# Reading a nanobody interface on a DUF4369 domain-containing protein, one change at a time

Target, a DUF4369 domain-containing protein from Pedobacter yulinensis (possibly one domain of it): MTVKTIRCYVLLSVIISIGLGCKKAVQVQPPVKGDLKINLLGNMVPQTFDIENGMFAVIQFKGSHLKYRFDLNRIDANYYVGLLAAAQKTSTTIKVYVTKQTEIVSMEK

Starting binder, a nanobody, with residues numbered sequentially along each chain shown: QVQLQESGGGLVQAGGSLRLSCAASGSDSEIENAGWYRQAPGKQREFVAISVDLKLLYAGSVKGRFTISRDNAKNTVYLQMNSLEPEDTAVYYCNVVFRDKNYWGQGTQVTVSA

Computed backbone of the complex, before any changes:
Amino acid sequence: MTVKTIRCYVLLSVIISIGLGCKKAVQVQPPVKGDLKINLLGNMVPQTFDIENGMFAVIQFKGSHLKYRFDLNRIDANYYVGLLAAAQKTSTTIKVYVTKQTEIVSMEK
Amino acid sequence: QVQLQESGGGLVQAGGSLRLSCAASGSDSEIENAGWYRQAPGKQREFVAISVDLKLLYAGSVKGRFTISRDNAKNTVYLQMNSLEPEDTAVYYCNVVFRDKNYWGQGTQVTVSA
């Protein structure tokens, strides 16, 4: 088992559900295949954000029913949480990029 | 250039408390965002706490025991750690944002003995 070769963070992905009895365990998302597609979601206004499982910010944007996730373990998470908080406070937009439709990978003012 | 100096780490018995400090120098602006992360041996770095504007975010494993705070006049970030457990043993890293740039400290070791 090559645990060292598991890039638990390949731009994000981390999971591990240890076999049985692991209920609601934080899923280490497996690495996305090498053809990960990043899509522009749009210019979005954060309406709410909360933390799930102590590892992800969960964001709802104005005008959307979907919940978006952002990995708080990222080296740059503090910066992006700041963008979210400022945009929420002022009801202004940020440009949001996602993968897998609902996983936030970056944001721009 | 911005420099971060962490202090306050050390050895403590389980159930004890420590207060970490992170002083930022080399910038005229106030800290916008502050955070603490930790990395235990052989583990990935994990989020501990973030303070931004009026929001305080904590990892589930430390909520209720740890408190992030800051003194913007001193450009200093704090982490009050109460009810420490051996699982809190790690190198703790300060992270701050000035003018859209991330800065990281060198880390301070916290060791919690049973």
């Amino acid at each position: 088992m090559t645990v060292k070769t598991i890039r638990c963070y390949v731009l994000l992905s981390v999971i591990i559900s240890i076999g049985l009895g692991c209920k609601k365990a934080v899923q280490v998302q497996p690495p996305v295949k090498g053809d990960l597609k990043i899509n522009l979601l749009g210019n979005m206004v954060p309406q709410t954000f909360d933390i799930e499982n102590g590892m992800f910010a969960v964001i709802q944007f104005k005008g959307s029913h979907l919940k978006y996730r952002f990995d708080l373990n990222r080296i740059d998470a503090n910066y992006y949480v700041g963008l979210l908080a400022a945009a929420q406070k002022t009801s202004t937009t940020i440009k949001v990029y996602v993968t897998k439709q609902t996983e936030i990978v970056s944001m721009e003012k | 250039q911005v420099q971060l100096q962490e202090s306050g780490g050390g050895l403590v018995q389980a159930g004890g408390s420590l207060r970490l400090s992170c002083a930022a120098s080399g910038s005229d602006s106030e800290i916008e965002n502050a955070g603490w992360y930790r990395q235990a041996p052989g583990k990935q770095r994990e989020f501990v706490a973030i303070s931004v504007d009026l929001k305080l975010l904590y990892a589930g494993s430390v909520k209720g025991r740890f408190t992030i705070s800051r003194d913007n006049a001193k450009n200093t970030v704090y982490l009050q750690m109460n009810s420490l457990e051996p699982e809190d043993t790690a190198v703790y890293y300060c992270n701050v944002v000035f003018r859209d740039k991330n800065y990281w400290g060198q880390g301070t070791q916290v060791t919690v003995s049973a």

Everything said here about structure and binding comes from computational prediction, and none of it has been measured.

## Alanine in place of Val52

Val52 sits in the binder's second CDR loop. Does the variant with alanine in place of Val52 lose affinity for the target?

Result: No, it is predicted to gain affinity, and alanine becomes part of the baseline. Val52 rests against target residues Val81 and Ala85. Ala52 keeps only the Val81 contact, while the binder's Leu57 newly reaches Val81. An inference is that a smaller side chain suits this spot, letting a neighbor share the greasy surface.

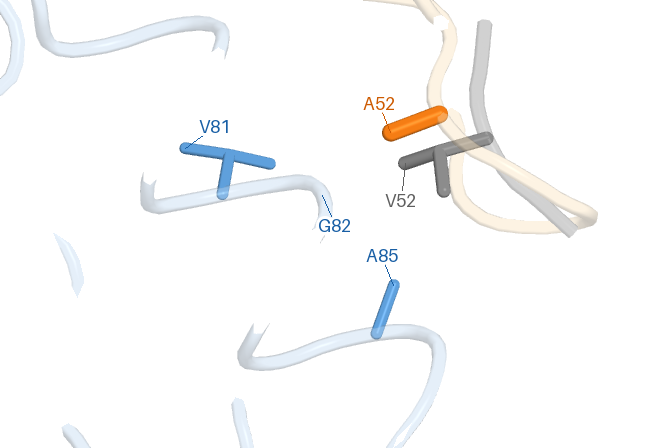
Alanine (orange) in place of Val52 (gray), with target residues Val81, Gly82 and Ala85 in blue. Each close-up shows one of several predicted models, with close polar atoms joined by dashes; the description keeps to bonds found in a majority of the models.

## Methionine in place of Ala52, glutamine in place of Val97, methionine in place of Asp100

The first change is in the second CDR loop, the other two in the third. Should we consider this triple variant a downgrade from the baseline?

Result: Yes, a large downgrade is predicted, and the baseline stands. Before the changes, Ala52 touches target Val81, Val97 lies against target Asn78 and Tyr79, and Asp100 lies against Tyr79. Afterwards the model offers no trustworthy placement, so there are no new contacts to read. Polar glutamine is probably a poorer match than valine for a contact built on packing, but three changes arrive together and none can be blamed alone.

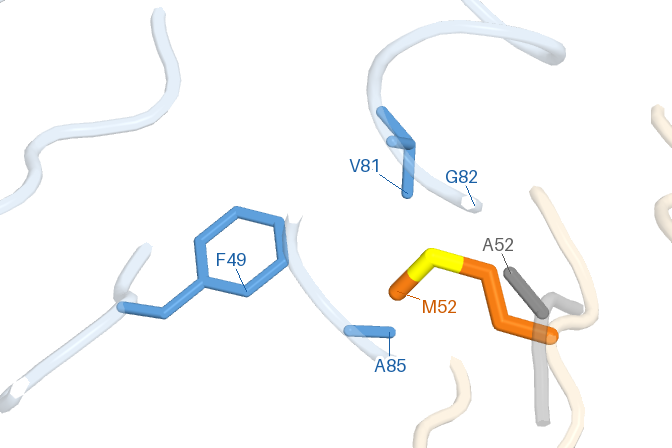
Methionine in place of Ala52, laid onto the earlier design's pose, near target residues Phe49, Val81, Gly82 and Ala85.

## Leucine in place of Asn33

Asn33 belongs to the first CDR loop. In which direction does leucine in place of Asn33 push binding?

Result: Steeply downward, by prediction, so asparagine stays. Its side chain hydrogen-bonds to the backbone of target Asn78. Leucine has a purely hydrocarbon side chain that cannot make such a bond, which plausibly explains the loss. The model no longer settles on a reliable arrangement, so what leucine would touch remains unknown.

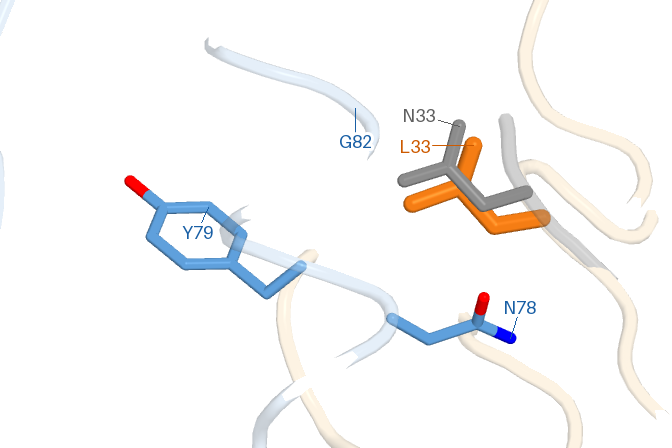
Leucine in place of Asn33, near target residues Asn78, Tyr79 and Gly82.

## Threonine in place of Ile50

Ile50 opens the second CDR loop's share of the interface. Does the variant with threonine in place of Ile50 lose affinity for the target?

Result: Yes, much affinity is predicted to be lost, and isoleucine stays. Ile50 nestles against target Asn78 and Val81. Thr50 instead hydrogen-bonds to Asn78 and gives up Val81, while the binder's Asn95 loses its backbone hydrogen bond to Asn78. The likely lesson is that one new polar bond does not repay the lost greasy contact with Val81.

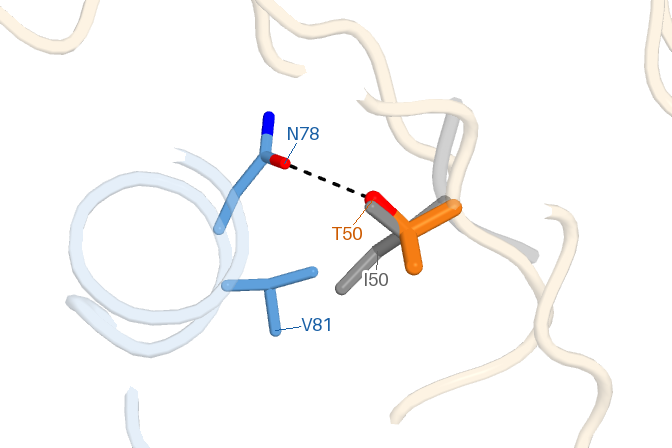
Threonine in place of Ile50, near target residues Asn78 and Val81.

## Tyrosine in place of Ile50, methionine in place of Leu57

Both positions lie in the second CDR loop. Is this double variant a downgrade from the baseline?

Result: Yes, a large one is predicted, and neither change is kept. In the baseline, Ile50 fits against target Asn78 and Val81, and Leu57 covers Phe49, Ile51 and Val81. The variant has no dependable modelled pose, so its own contacts cannot be described. Tyrosine is larger than isoleucine and may not fit, but the methionine came along too, and the pair cannot be separated.

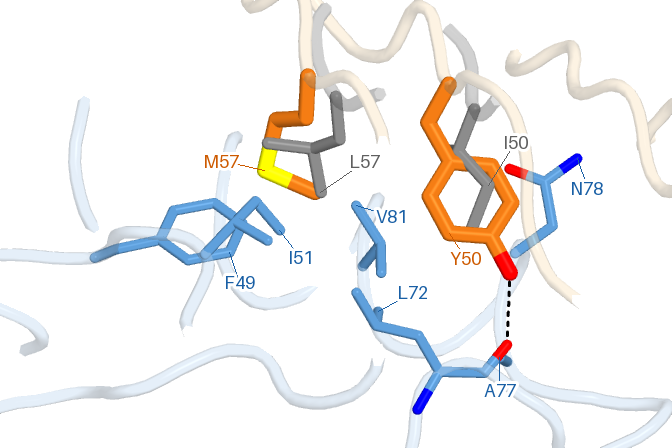
Tyrosine in place of Ile50 and methionine in place of Leu57, near target residues including Phe49, Ile51, Leu72, Asn78 and Val81.

## Arginine in place of Ala59, glutamine in place of Asn102

Ala59 is at the far end of the second CDR loop, and Asn102 is in the third. In which direction do these two changes push binding?

Result: Nowhere much; predicted binding stays about level, and the baseline is unchanged. Ala59 only grazes target Gly54, and Arg59 only brushes Gly54, Met55 and Asn73. Asn102 makes light contact with several target residues, whereas Gln102 sits against Asp76 and Tyr79 and its side chain hydrogen-bonds to the backbone of Tyr79. The pose shifts: the binder's Phe47 and Leu57 gain contacts with Asn73 and Leu72, while Arg45 loses a hydrogen bond to the backbone of Asn73. Gains and losses may simply cancel.

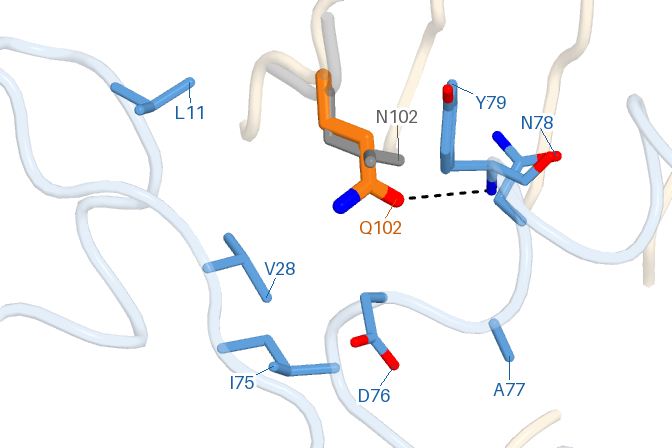
Glutamine in place of Asn102, with the old binder laid onto the new pose, near target residues including Ile75, Asp76, Asn78 and Tyr79.

## Threonine in place of Gly35

Gly35 lies in the first CDR loop. Does the variant with threonine in place of Gly35 lose affinity for the target?

Result: Yes, a large loss is predicted, and glycine remains. Gly35 has only a glancing contact with target Asn78, so little direct binding is at stake. The variant gives no pose firm enough to interpret. One inference is that there is no room here for a side chain larger than glycine's single hydrogen.

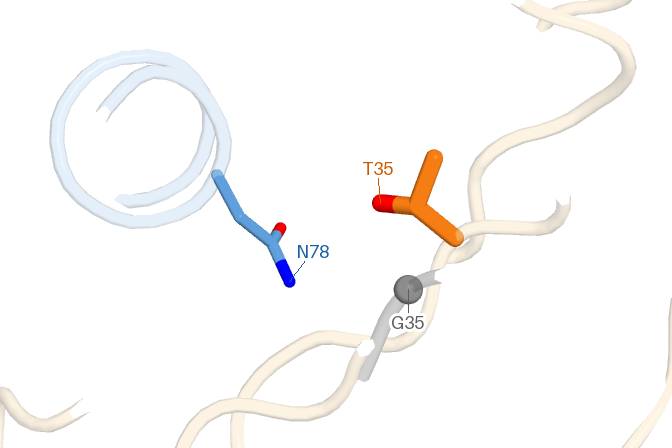
Threonine in place of Gly35, near target residue Asn78.

## Valine in place of Ile50, serine in place of Ala59

We return to the second CDR loop with a gentler swap at position 50. Should this variant be considered a downgrade?

Result: Yes, a large downgrade is predicted, and the baseline holds. Ile50 touches target Asn78 and Val81; Val50 keeps Val81 but loses Asn78. Ser59, like Ala59, merely skims Gly54, and the binder's Lys55 even gains a hydrogen bond to Gln88. Valine's shorter side chain may leave a gap, but the contacts do not account for so large a drop, and the two changes are not tested apart.

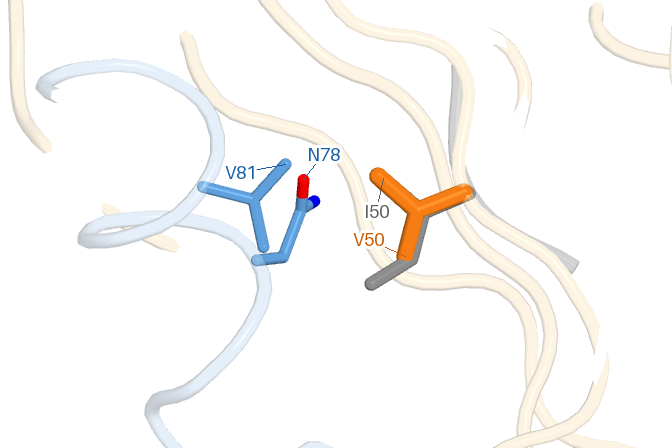
Valine in place of Ile50, near target residues Asn78 and Val81.

## Glutamine in place of Asn33, leucine in place of Val96

Here a change in the first CDR loop accompanies one in the third. In which direction do they push binding?

Result: Far downward, by prediction, and neither is carried forward. Asn33's side-chain hydrogen bond to the backbone of target Asn78 disappears, and Gln33 lies against Gly82 instead. Position 96 grazes Asn78 before and after, while neighboring Val97 loses its contact with Asn78. Glutamine is polar too, so polarity alone seems insufficient; its extra length may carry it past Asn78. The leucine's share is unknown.

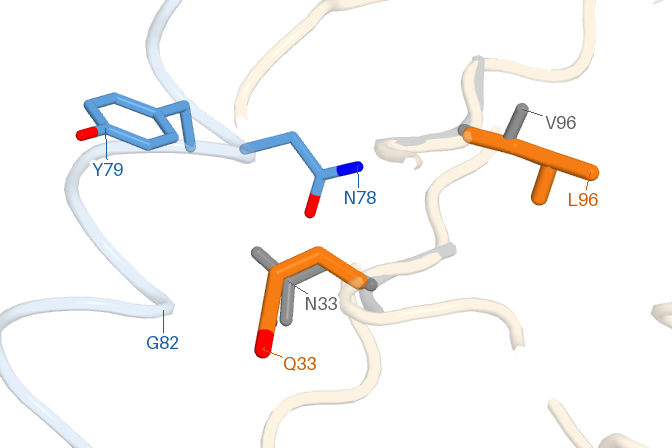
Glutamine in place of Asn33 and leucine in place of Val96, near target residues Asn78, Tyr79 and Gly82.

## Glutamine in place of Asn102

Now the third-loop change stands alone. Does this variant lose affinity for the target?

Result: No, affinity is predicted to be roughly preserved, and asparagine stays in the baseline. Asn102's light touches give way to firmer contact between Gln102 and target Asp76 and Tyr79. The pose shifts, with Leu57 gaining Leu72 and Ile50 losing Asn78. Again the trade looks even, which suggests that this position tolerates a longer polar side chain without rewarding it.

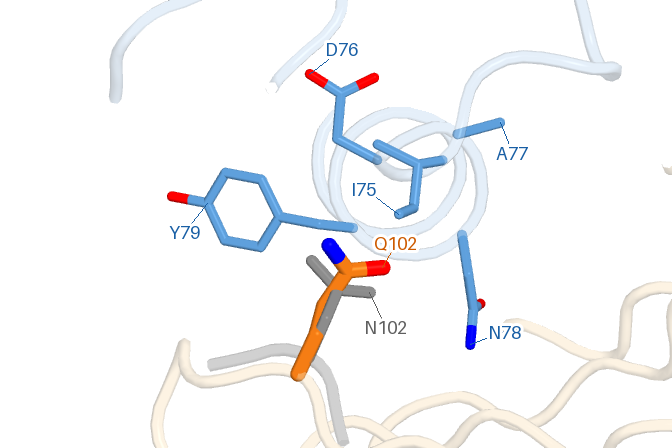
Glutamine in place of Asn102, with the old binder laid onto the new pose, near target residues Ile75, Asp76, Ala77, Asn78 and Tyr79.

## Serine in place of Asn33, glutamate in place of Asp53

One change is in the first CDR loop, the other in the second. Is this variant a downgrade from the baseline?

Result: No, an upgrade is predicted, and both changes join the baseline. Asn33 makes one hydrogen bond, to the backbone of target Asn78. Ser33 keeps that bond and adds two more to Asn78, one from its own backbone and one between side chains. Glu53 retains Asp53's salt bridge with Lys89 and also lies against Ala85 and Ala86. Ile50 loses its Asn78 contact, evidently at a bearable cost. Small, polar serine and longer, still negative glutamate both seem suitable, though their shares cannot be divided.

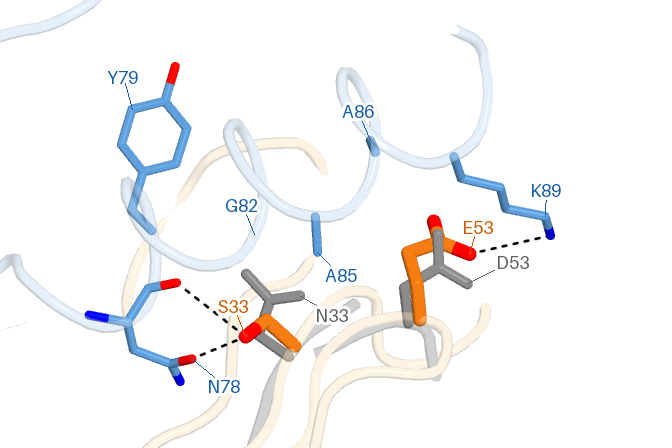
Serine in place of Asn33 and glutamate in place of Asp53, near target residues including Asn78, Ala85, Ala86 and Lys89.

## Phenylalanine in place of Ala52

Position 52 comes up again, this time with a large aromatic ring. In which direction does the change push binding?

Result: Sharply downward, by prediction, so alanine stays. Ala52 touches only target Val81, while Phe52 covers Phe49, Val81 and Ala85. Yet Ser33 loses two of its hydrogen bonds with Asn78, and Tyr37's hydrogen bond moves from the backbone of Leu72 to that of Asn78. The ring's bulk probably disturbs better-placed neighbors, so more contact at one position does not mean better binding overall.

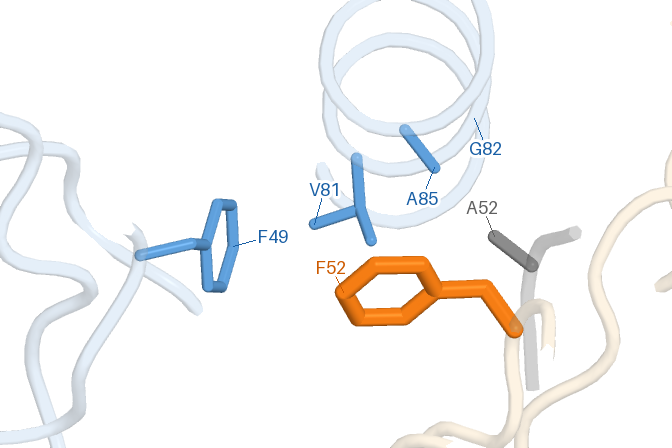
Phenylalanine in place of Ala52, near target residues Phe49, Val81, Gly82 and Ala85.

## Glutamate in place of Ala52

Does the variant with glutamate in place of Ala52 lose affinity for the target?

Result: Yes, a large loss is predicted, and the baseline keeps its alanine. Ala52 meets the greasy side chain of target Val81. Glutamate is both larger and charged, a doubtful partner for valine, and the model finds no convincing pose from which to read replacement contacts.

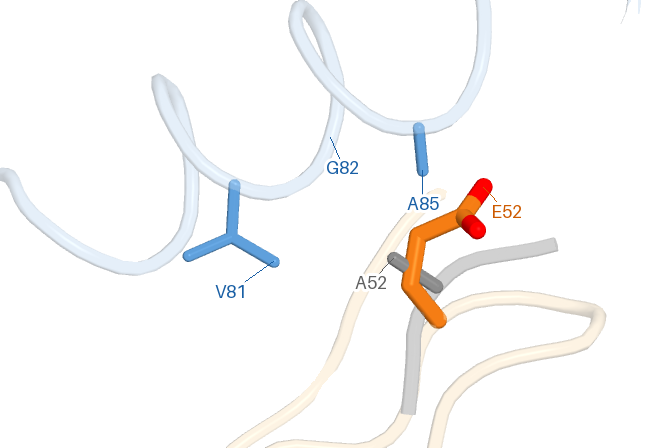
Glutamate in place of Ala52, near target residues Val81, Gly82 and Ala85.

## Glutamine in place of Glu32, aspartate in place of Leu54, isoleucine in place of Tyr58

The first change is in the first CDR loop, the others in the second. Should this triple variant be considered a downgrade?

Result: No, an upgrade is predicted, and all three changes enter the baseline. Position 32 has no lasting target contact before or after. Leu54 has none either, while Asp54 just reaches Lys89, where opposite charges may help. Tyr58 and Ile58 both only skim Ile51. Elsewhere, Ile50 regains Asn78, and Leu57 gains Asp50 and Leu72. These contacts fit an improvement, but they do not show which change produces it.

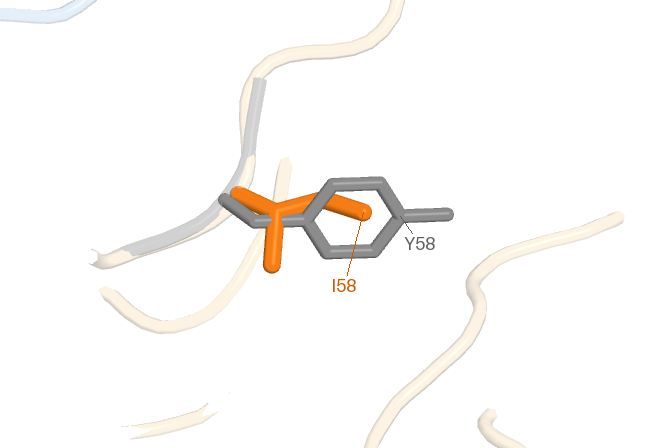
Isoleucine in place of Tyr58, with the old binder laid onto the new pose and no target residue close enough to be drawn.

## Glycine in place of Glu53, aspartate in place of Asn102

These changes touch the second and third CDR loops. In which direction do they push binding?

Result: Hardly either way; predicted binding is about the same, and the baseline stays put. Glu53 gives up its salt bridge with target Lys89 and its contacts with Ala85 and Ala86, since Gly53 has no lasting contact. But the binder's Asp54 now forms a salt bridge with Lys89, which may compensate. Asp102 keeps only a faint touch on Ile75.

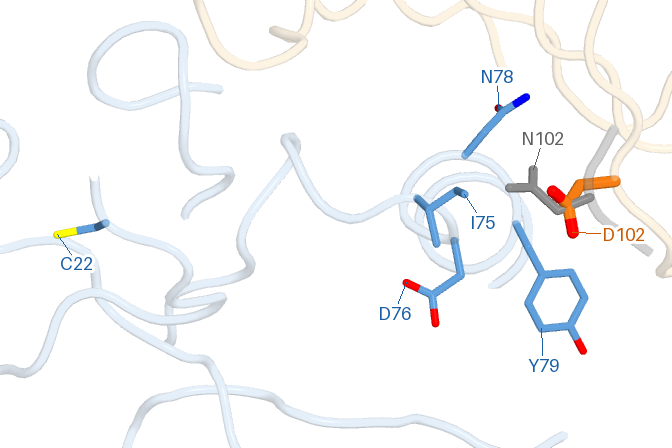
Aspartate in place of Asn102, near target residues including Ile75, Asp76, Asn78 and Tyr79.

## Aspartate in place of Gly35, methionine in place of Leu57

Does this variant, with one change in each of the first two CDR loops, lose affinity for the target?

Result: Yes, a plain loss is predicted, and neither change is kept. Gly35 grazes target Asn78; Asp35 presses against it. Met57 holds Leu57's contacts with Asp50, Leu72 and Val81 and adds Phe49 and Ile51. The pose shifts, Ala34 gains a backbone hydrogen bond to Asn78, and Tyr37 loses its bond to the backbone of Leu72. Most listed contacts improve, so they do not explain the result; a strained fit around position 35 is one possibility.

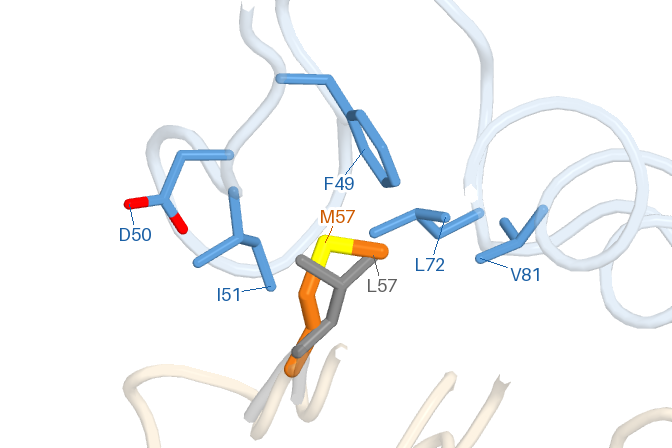
Methionine in place of Leu57, near target residues Phe49, Asp50, Ile51, Leu72 and Val81.

## The best design

The overall best is the baseline that includes glutamine at 32, serine at 33, alanine at 52, glutamate at 53, aspartate at 54 and isoleucine at 58. It is predicted to bind far better than the starting design.

Final binder sequence: QVQLQESGGGLVQAGGSLRLSCAASGSDSEIQSAGWYRQAPGKQREFVAISAEDKLLIAGSVKGRFTISRDNAKNTVYLQMNSLEPEDTAVYYCNVVFRDKNYWGQGTQVTVSA

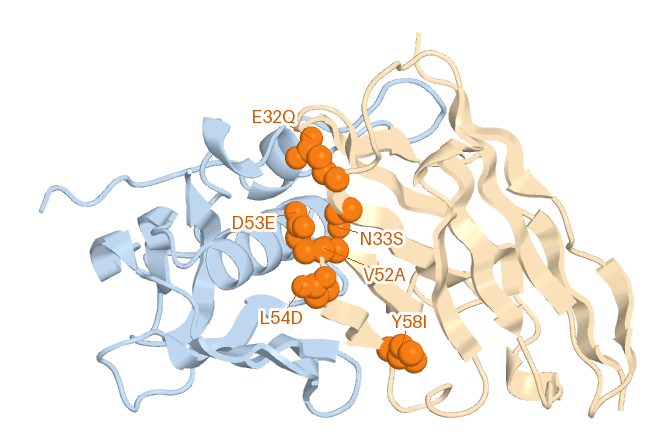
The whole final complex, with the target in pale blue, the binder in pale orange and the side chains that differ from the start as orange spheres.

## What this target wants from a binder

The predictions favor a binder that centers on target Asn78 and Val81. At position 33 they favor a small polar side chain: serine does well alongside glutamate at 53, leucine fails alone, and glutamine fails in company. At position 50 they favor isoleucine. Threonine fails alone, and tyrosine and valine fail in pairs.

Position 52 calls for something small and nonpolar. Alanine improves on valine, whereas phenylalanine and glutamate each fail alone. Nearby, a negative charge facing target Lys89 looks useful, and position 53 or 54 may be able to supply it.

Leu57 is best left in place, though methionine there was only tried with other changes. Gly35 also looks worth keeping: threonine fails alone, and aspartate does worse in a pair. Position 102 is forgiving, and glutamine there changes little.

Asn95 bonds to Asn78, Val97 lies against Asn78 and Tyr79, and Asp100 pairs with Lys109 in the final model. These contacts, like those of framework residues Tyr37, Arg45, Phe47 and Trp104, are reasonable to preserve, but no variant tests any of them alone. Above all, avoid bulk at positions 35 and 52, and do not judge a change by its own new contacts without checking what its neighbors lose.